# Shaping a nanobody against a Parvularcula SCP2 domain protein

The nanobody covers a patch of helices, strands and loops on an SCP2 domain-containing protein from Parvularcula, where aspartates and arginines lie among hydrophobic side chains.

Target sequence: MVDEDIIDAAHTFFISSFEGVIRIEVLDATFALWIDGRGTGMPLISRDPPADLQSHFCLWRVDYIDLMPILREGARRLEASFITGRLAISGDMGVMARLEIGDG

Starting nanobody: EVQLVESGGGVVQPGGSLRLSCAASGFAFSDYNMYWYRQAAGIERELIAAINTDGDTVYVDSVKGRFTISRDNSENTMYLQMNSLRAEDTGLYYCARRGYYRRGGMSVIKDLSWGQGTLVTVSS

Modelled complex:
């Protein structure tokens, strides 16, 4: 299930720093993706946890089939997925207020 | 209560075709993602195909091009059309549903609900 398409989609979705870290738990494919937005410029995306992670990250829980449309279509799909419960967000919620997303 | 009932399994020769059905009840079928998993002997259940509420589909590489997942929301039924079957496709096939709900403004994603499974045997 995990392939380079999801990494590429994440790079198109996460376009600027957001002073935090997101962990995306992909439930139906049983893996996680880490988005490190603590630096400046483009976030770092990895299957491995970021270095120097202190205590907090924003947790996304979602199935792959729902995550791919979010990453490809942007803010509209993100909002719809959250409102319908297909995307669960918890932990460091402040990240969501700082997140800048490309137009979908 | 959620109920998922698979049917359409059977014995087929390599190269043959089968169509599996999953009859769903106890929930608003059109509002939920649906999944096909399979389990071969000695292996954990593995996702093979998924279809979301918009009709988008995902397949694992081993079945891509041979299997087609579809849904009929008016009949509360999901399907798996399996073509060009191979011996390695032998196993129990399960349909599954992901549960969601909101509690106090928070979304909760539940574990998958499963059917009983239908057996597919591909033998020469």
């Amino acid at each position: 299930m995990v392939d380079e398409d999801i990494i590429d989609a994440a790079h198109t979705f996460f376009i600027s720093s957001f002073e935090g870290v997101i962990r995306i738990e992909v439930l139906d494919a049983t893996f996680a993706l880490w988005i490190d937005g603590r630096g400046t410029g483009m976030p770092l995306i990895s299957r491995d946890p970021p270095a120097d992670l202190q205590s907090h990250f924003c947790l996304w829980r979602v199935d792959y089939i729902d995550l791919m449309p979010i990453l490809r279509e942007g803010a509209r799909r993100l909002e719809a997925s959250f409102i319908t419960g297909r995307l669960a967000i918890s932990g460091d919620m402040g990240v969501m207020a700082r997140l800048e997303i490309g137009d979908g | 209560e959620v109920q998922l009932v698979e049917s359409g399994g059977g014995v087929v020769q390599p190269g043959g075709s089968l169509r599996l059905s999953c009859a769903a009840s106890g929930f608003a079928f059109s509002d939920y993602n649906m999944y096909w998993y399979r389990q071969a002997a000695g292996i954990e259940r593995e996702l093979i195909a998924a279809i979301n509420t918009d009709g988008d589909t995902v397949y694992v590489d081993s079945v891509k091009g041979r299997f087609t997942i579809s849904r009929d929301n008016s009949e509360n039924t999901m399907y798996l059309q399996m073509n060009s079957l191979r011996a390695e496709d032998t196993g129990l096939y399960y349909c599954a549903r992901r549960g969601y709900y909101r509690r106090g403004g928070m979304s909760v994603i539940k574990d998958l609900s499963w059917g009983q499974g239908t057996l597919v045997t591909v033998s020469s």

Numbering runs sequentially along each chain, not by an antibody scheme. All structures and binding effects here are computed predictions, not measurements. Each design makes replacements in the running best, initially the starting nanobody.

## Design 1

What does A28→T in CDR1 do? The modelled interface stays about level, and the replacement is dropped. Binder A28 has no stable contact with the target, which may explain the indifference, though the variant cannot be placed reliably.

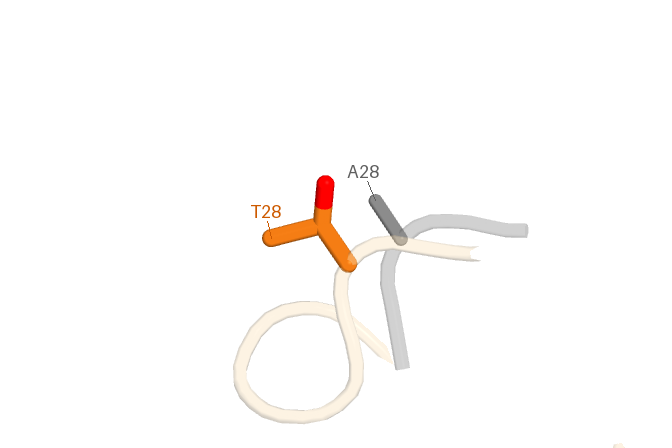
A28→T, with the old side chain gray and the new orange; target residues, blue in other close-ups, are too distant to appear. Dashes in these pictures mark polar contacts in a single prediction; the discussion ignores those that don't recur across predictions.

## Design 2

How do N33→D, D54→E and R102→H fare together? The modelled interface deteriorates. In the running best, N33 hydrogen-bonds to target D66, D54 forms a salt bridge with target R77, and R102 bonds to the target's F82 backbone while touching its I83. The variant's position is uncertain. An aspartate facing target D66 could be repelled, but any of the three replacements may contribute.

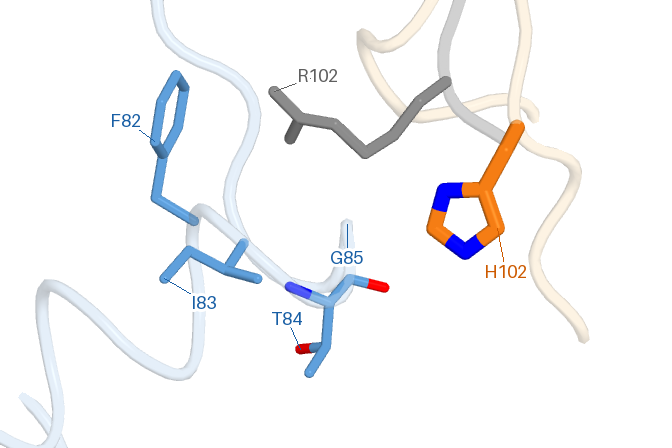
R102→H beside target F82, I83, T84 and G85.

## Design 3

Does V108→I in CDR3 matter? It leaves the modelled interface essentially unchanged, so valine stays. Neither side chain holds a contact with the target, so the added carbon presumably has nothing to fill.

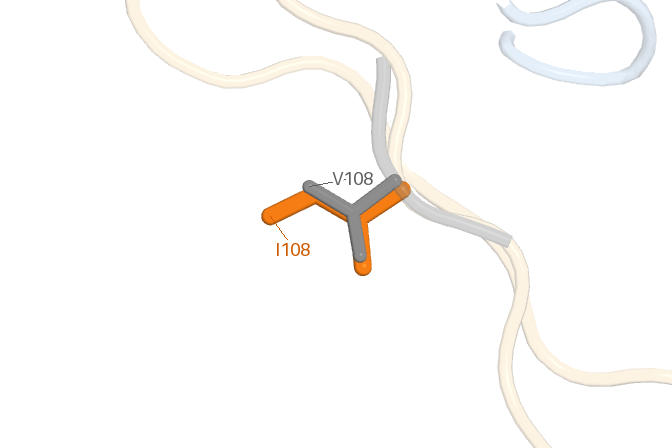
V108→I, with no target residue near enough to draw.

## Design 4

What follows from R103→I, S107→P and K110→G in CDR3? The modelled interface improves greatly, making this the running best.

Binder S107 hydrogen-bonds to the target's F82 backbone and rests against its G85 and A88. Proline gives up the bond but lies against all three. Binder M106 also reaches target F82, while binder Y100, R102 and I109 lose contacts with target G85, F82 and R61, respectively. Proline may stiffen the loop against this largely nonpolar patch. However, positions 103 and 110, despite making no lasting contact, both shed positive charge, so the credit cannot be assigned.

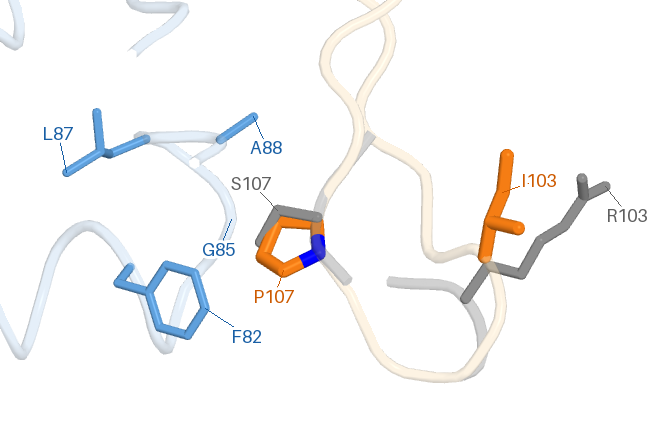
S107→P and R103→I, with target F82, G85, L87 and A88.

## Design 5

What happens with T57→I in CDR2 and M106→L in CDR3? The modelled interface holds steady, and neither is kept. Binder position 57 only grazes target I65 either way. Leucine loses methionine's contact with target F82, while binder N52 gains a hydrogen bond to target D66, so loss and gain may cancel.

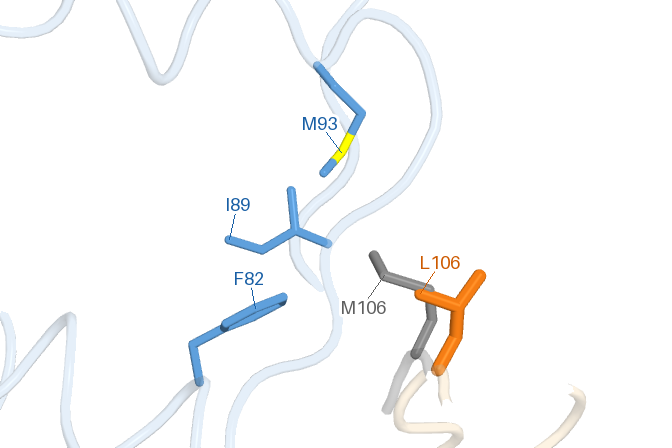
M106→L near target F82, I89 and M93.

## Design 6

Where do Y35→H, N52→I and D56→Y lead? The modelled interface comes out much the same, and the running best stands.

Binder Y35 touches target D28 and hydrogen-bonds to target D63, whereas histidine touches and bonds to D28 alone. Isoleucine preserves position 52's contact with target I65, and the new tyrosine extends position 56's reach from target I65 to P69 as well. Among other shifts, binder D54 loses its salt bridge to target R77. The added packing may offset the losses.

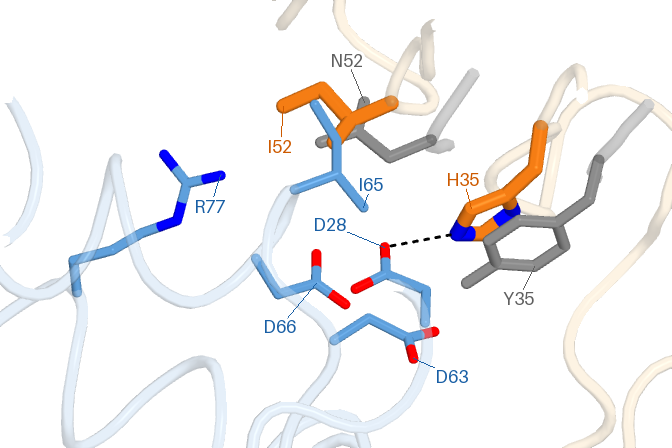
Y35→H and N52→I among target D28, D63, I65, D66 and R77.

## Design 7

How does T57→I do alongside Y101→S in CDR3? The modelled interface improves, and both join the running best.

Their own contacts do not explain this: position 57 still just brushes target I65, and position 101 has no steady partner. Binder N52, however, gains hydrogen bonds to the target's D66 and I65 backbone. The D66 bond also appears in design 5, hinting that I57 helps position CDR2, though neither replacement is tested alone.

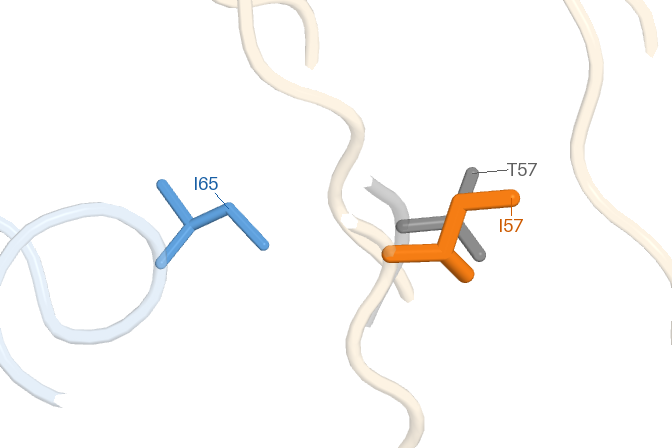
T57→I next to target I65.

## Design 8

What comes of R98→I and Y100→E in CDR3? The modelled interface deteriorates sharply. Binder R98 forms a salt bridge with target D63, and binder Y100 leans on target R86. The variant finds no dependable placement. Removing a positive charge and adding a negative one near the target's aspartates is a plausible cause.

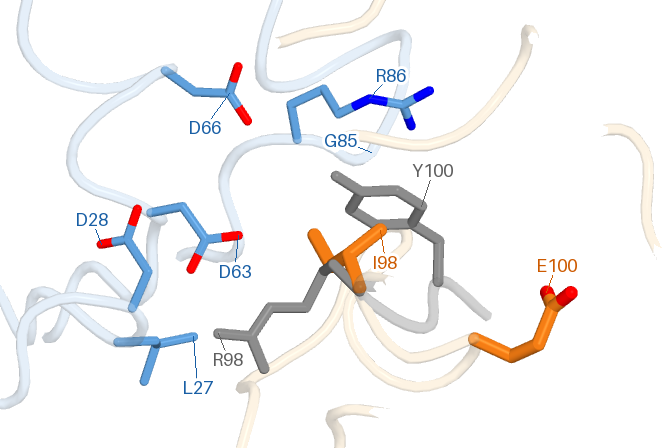
R98→I and Y100→E overlaid on the earlier pose, with target L27, D63, D66 and R86.

## Design 9

And D54→Y with R98→S? This pair makes the modelled interface deteriorate severely, leaving the binder's position unclear. The neutral newcomers cannot form the salt bridges that D54 makes to target R77 and R98 to target D63. Since design 6 tolerates losing the former, suspicion falls mainly on R98→S.

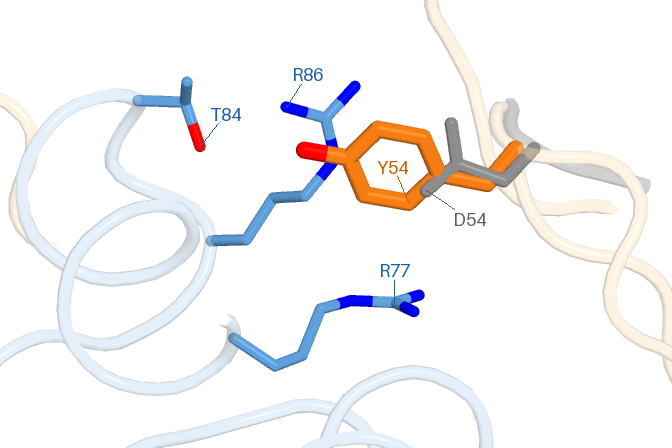
D54→Y with target R77, T84 and R86.

## Design 10

What is the effect of D31→N, Y100→W and P107→Y? Together they make the modelled interface deteriorate. Binder positions 31 and 100 both lose touch with target R86, and position 107 trades target F82 and G85 for T84. Hydrogen bonds from binder N52, R102 and I109 also go, and gains such as binder T53 bonding to target R86 do not compensate. The larger rings may unseat CDR3.

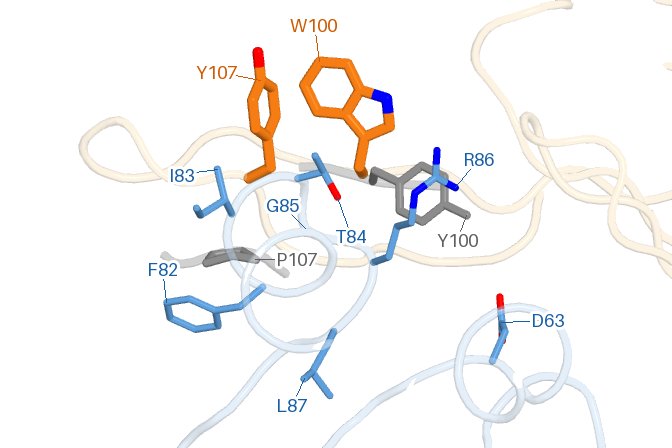
P107→Y and Y100→W along target F82, T84, G85 and R86.

## Design 11

How about R98→N with Y100→F? The modelled interface deteriorates greatly, and no trustworthy arrangement emerges. Phenylalanine retains the ring that meets target R86, whereas asparagine has neither arginine's reach nor its charge for target D63. R98→N is therefore the likelier cause.

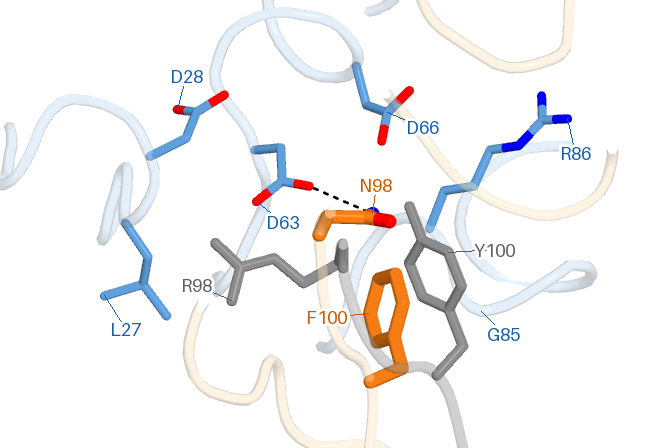
Y100→F and R98→N near target L27, D63, G85 and R86.

## Design 12

Does I109→V in CDR3 make a difference? The modelled interface barely changes, and isoleucine stays. It touches target L27, R86, L87 and A88, with a backbone hydrogen bond to target R61. Valine touches target L27 and R61 and pairs its backbone with that of target G85. Other contacts reshuffle, but either branched hydrophobic residue seems to serve.

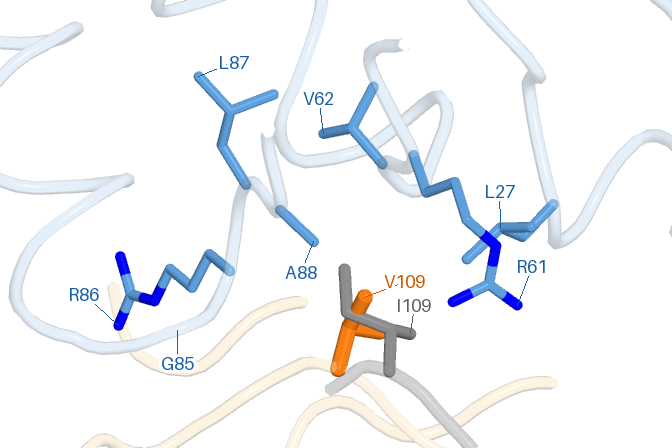
I109→V amid target L27, R61, G85 and A88.

## Design 13

What does D111→E in CDR3 bring? With it the modelled interface improves, giving a new running best.

Neither acid steadily touches the target. Elsewhere, binder Y35 gains packing against target I65 and binder T53 bonds to target R86, while binder D31, N52 and R102 lose hydrogen bonds. Binder D61 also approaches the like-charged target D3. These mixed shifts offer no clear explanation.

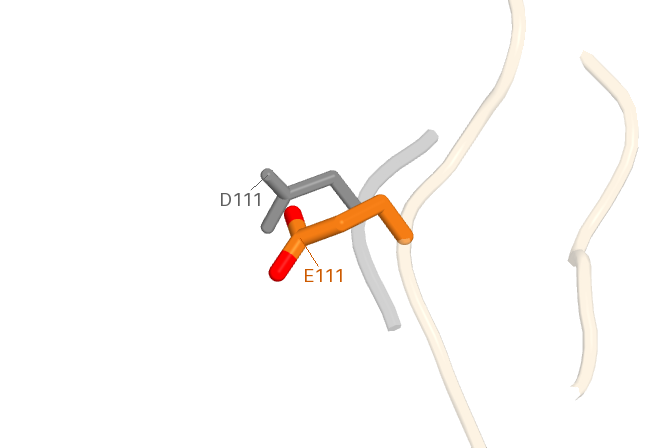
D111→E, with no target residue within drawing range.

## Design 14

How does R98→L fare alone? The modelled interface deteriorates drastically. Arginine lies against target L27 and pairs its charge with target D63, while the leucine variant cannot be positioned with confidence. Leucine could offer hydrophobic packing but no salt bridge, which suggests that the long, positively charged side chain is what matters.

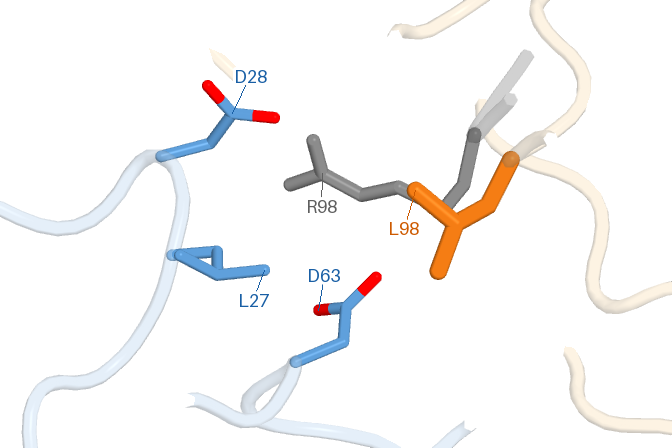
R98→L beside target L27, D28 and D63.

## Design 15

What do N52→W and I57→F do in CDR2? The modelled interface deteriorates steeply, with no reliable placement. Binder N52 sits against target I65 and bonds to target D66, while binder I57 only skims I65. Isoleucine is tolerated at 52 in design 6, so aromatic bulk may be the trouble, at either position.

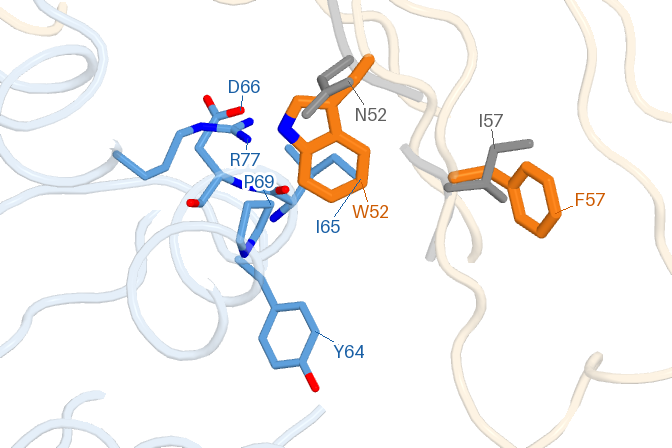
N52→W and I57→F overlaid on the earlier pose, with target Y64, I65, D66 and P69.

## Design 16

What results from R98→Y, Y100→W and M106→G? The modelled interface deteriorates heavily. In the running best, R98 engages target L27 and D63, Y100 rests on target G85, and M106 grazes target F82 and I83. The variant's contacts are uncertain, but design 14 suggests that losing arginine is enough to explain the result.

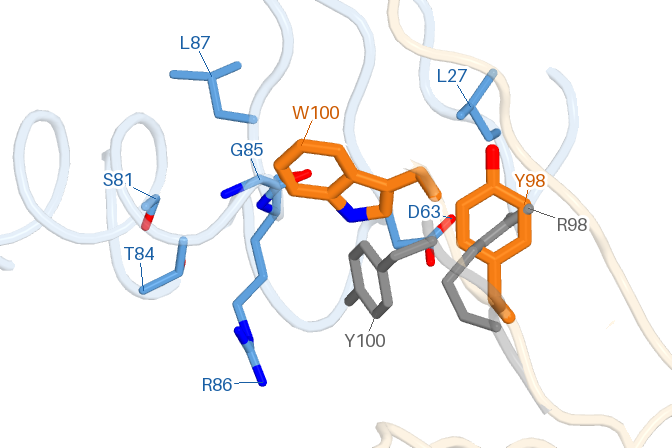
Y100→W and R98→Y overlaid on the earlier pose, with target L27, D63, G85 and R86.

## What this target wants

Design 13 is the overall best, with a confidently modelled interface that improves greatly on the start. It carries T57→I, Y101→S, R103→I, S107→P, K110→G and D111→E.

Final nanobody: EVQLVESGGGVVQPGGSLRLSCAASGFAFSDYNMYWYRQAAGIERELIAAINTDGDIVYVDSVKGRFTISRDNSENTMYLQMNSLRAEDTGLYYCARRGYSRIGGMPVIGELSWGQGTLVTVSS

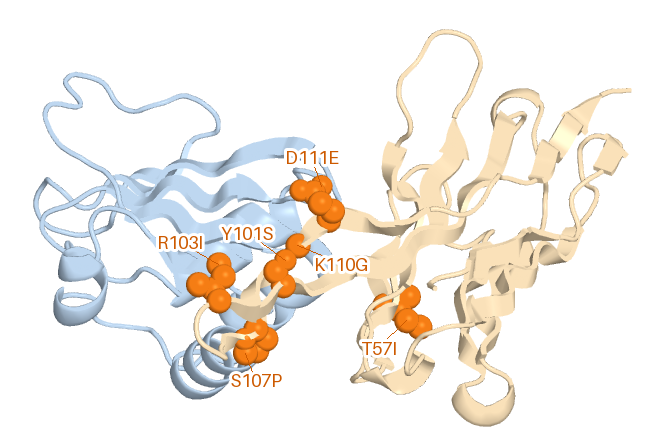
The final complex, with the target pale blue, the binder pale orange and side chains that differ from the start as orange spheres.

Above all, the predictions favor arginine at binder position 98, reaching past target L27 to D63. Around it they favor a CDR3 that fits against target G85, using Y100, a compact P107 and a branched hydrophobic residue at 109 that also meets target L27.

In the final model, binder Y35, A50, N52 and V58 surround target I65, and framework L47 covers target M1, D28 and A29. Neutral hydrogen-bond donors suit the nearby acids: binder N33 and N52 for target D66, and binder Y35 for target D63. Binder T53 bonds to target R86, and binder D54 and D56 pair with target R77, though these two acids look more negotiable.

The predictions disfavor replacing binder R98. Less certainly, since these replacements come in groups, they disfavor acids at binder positions 33 and 100, aromatics at 52 and 57, and larger rings at 100 and 107. They also reward attention beyond the contact surface, as most retained replacements touch the target little or not at all.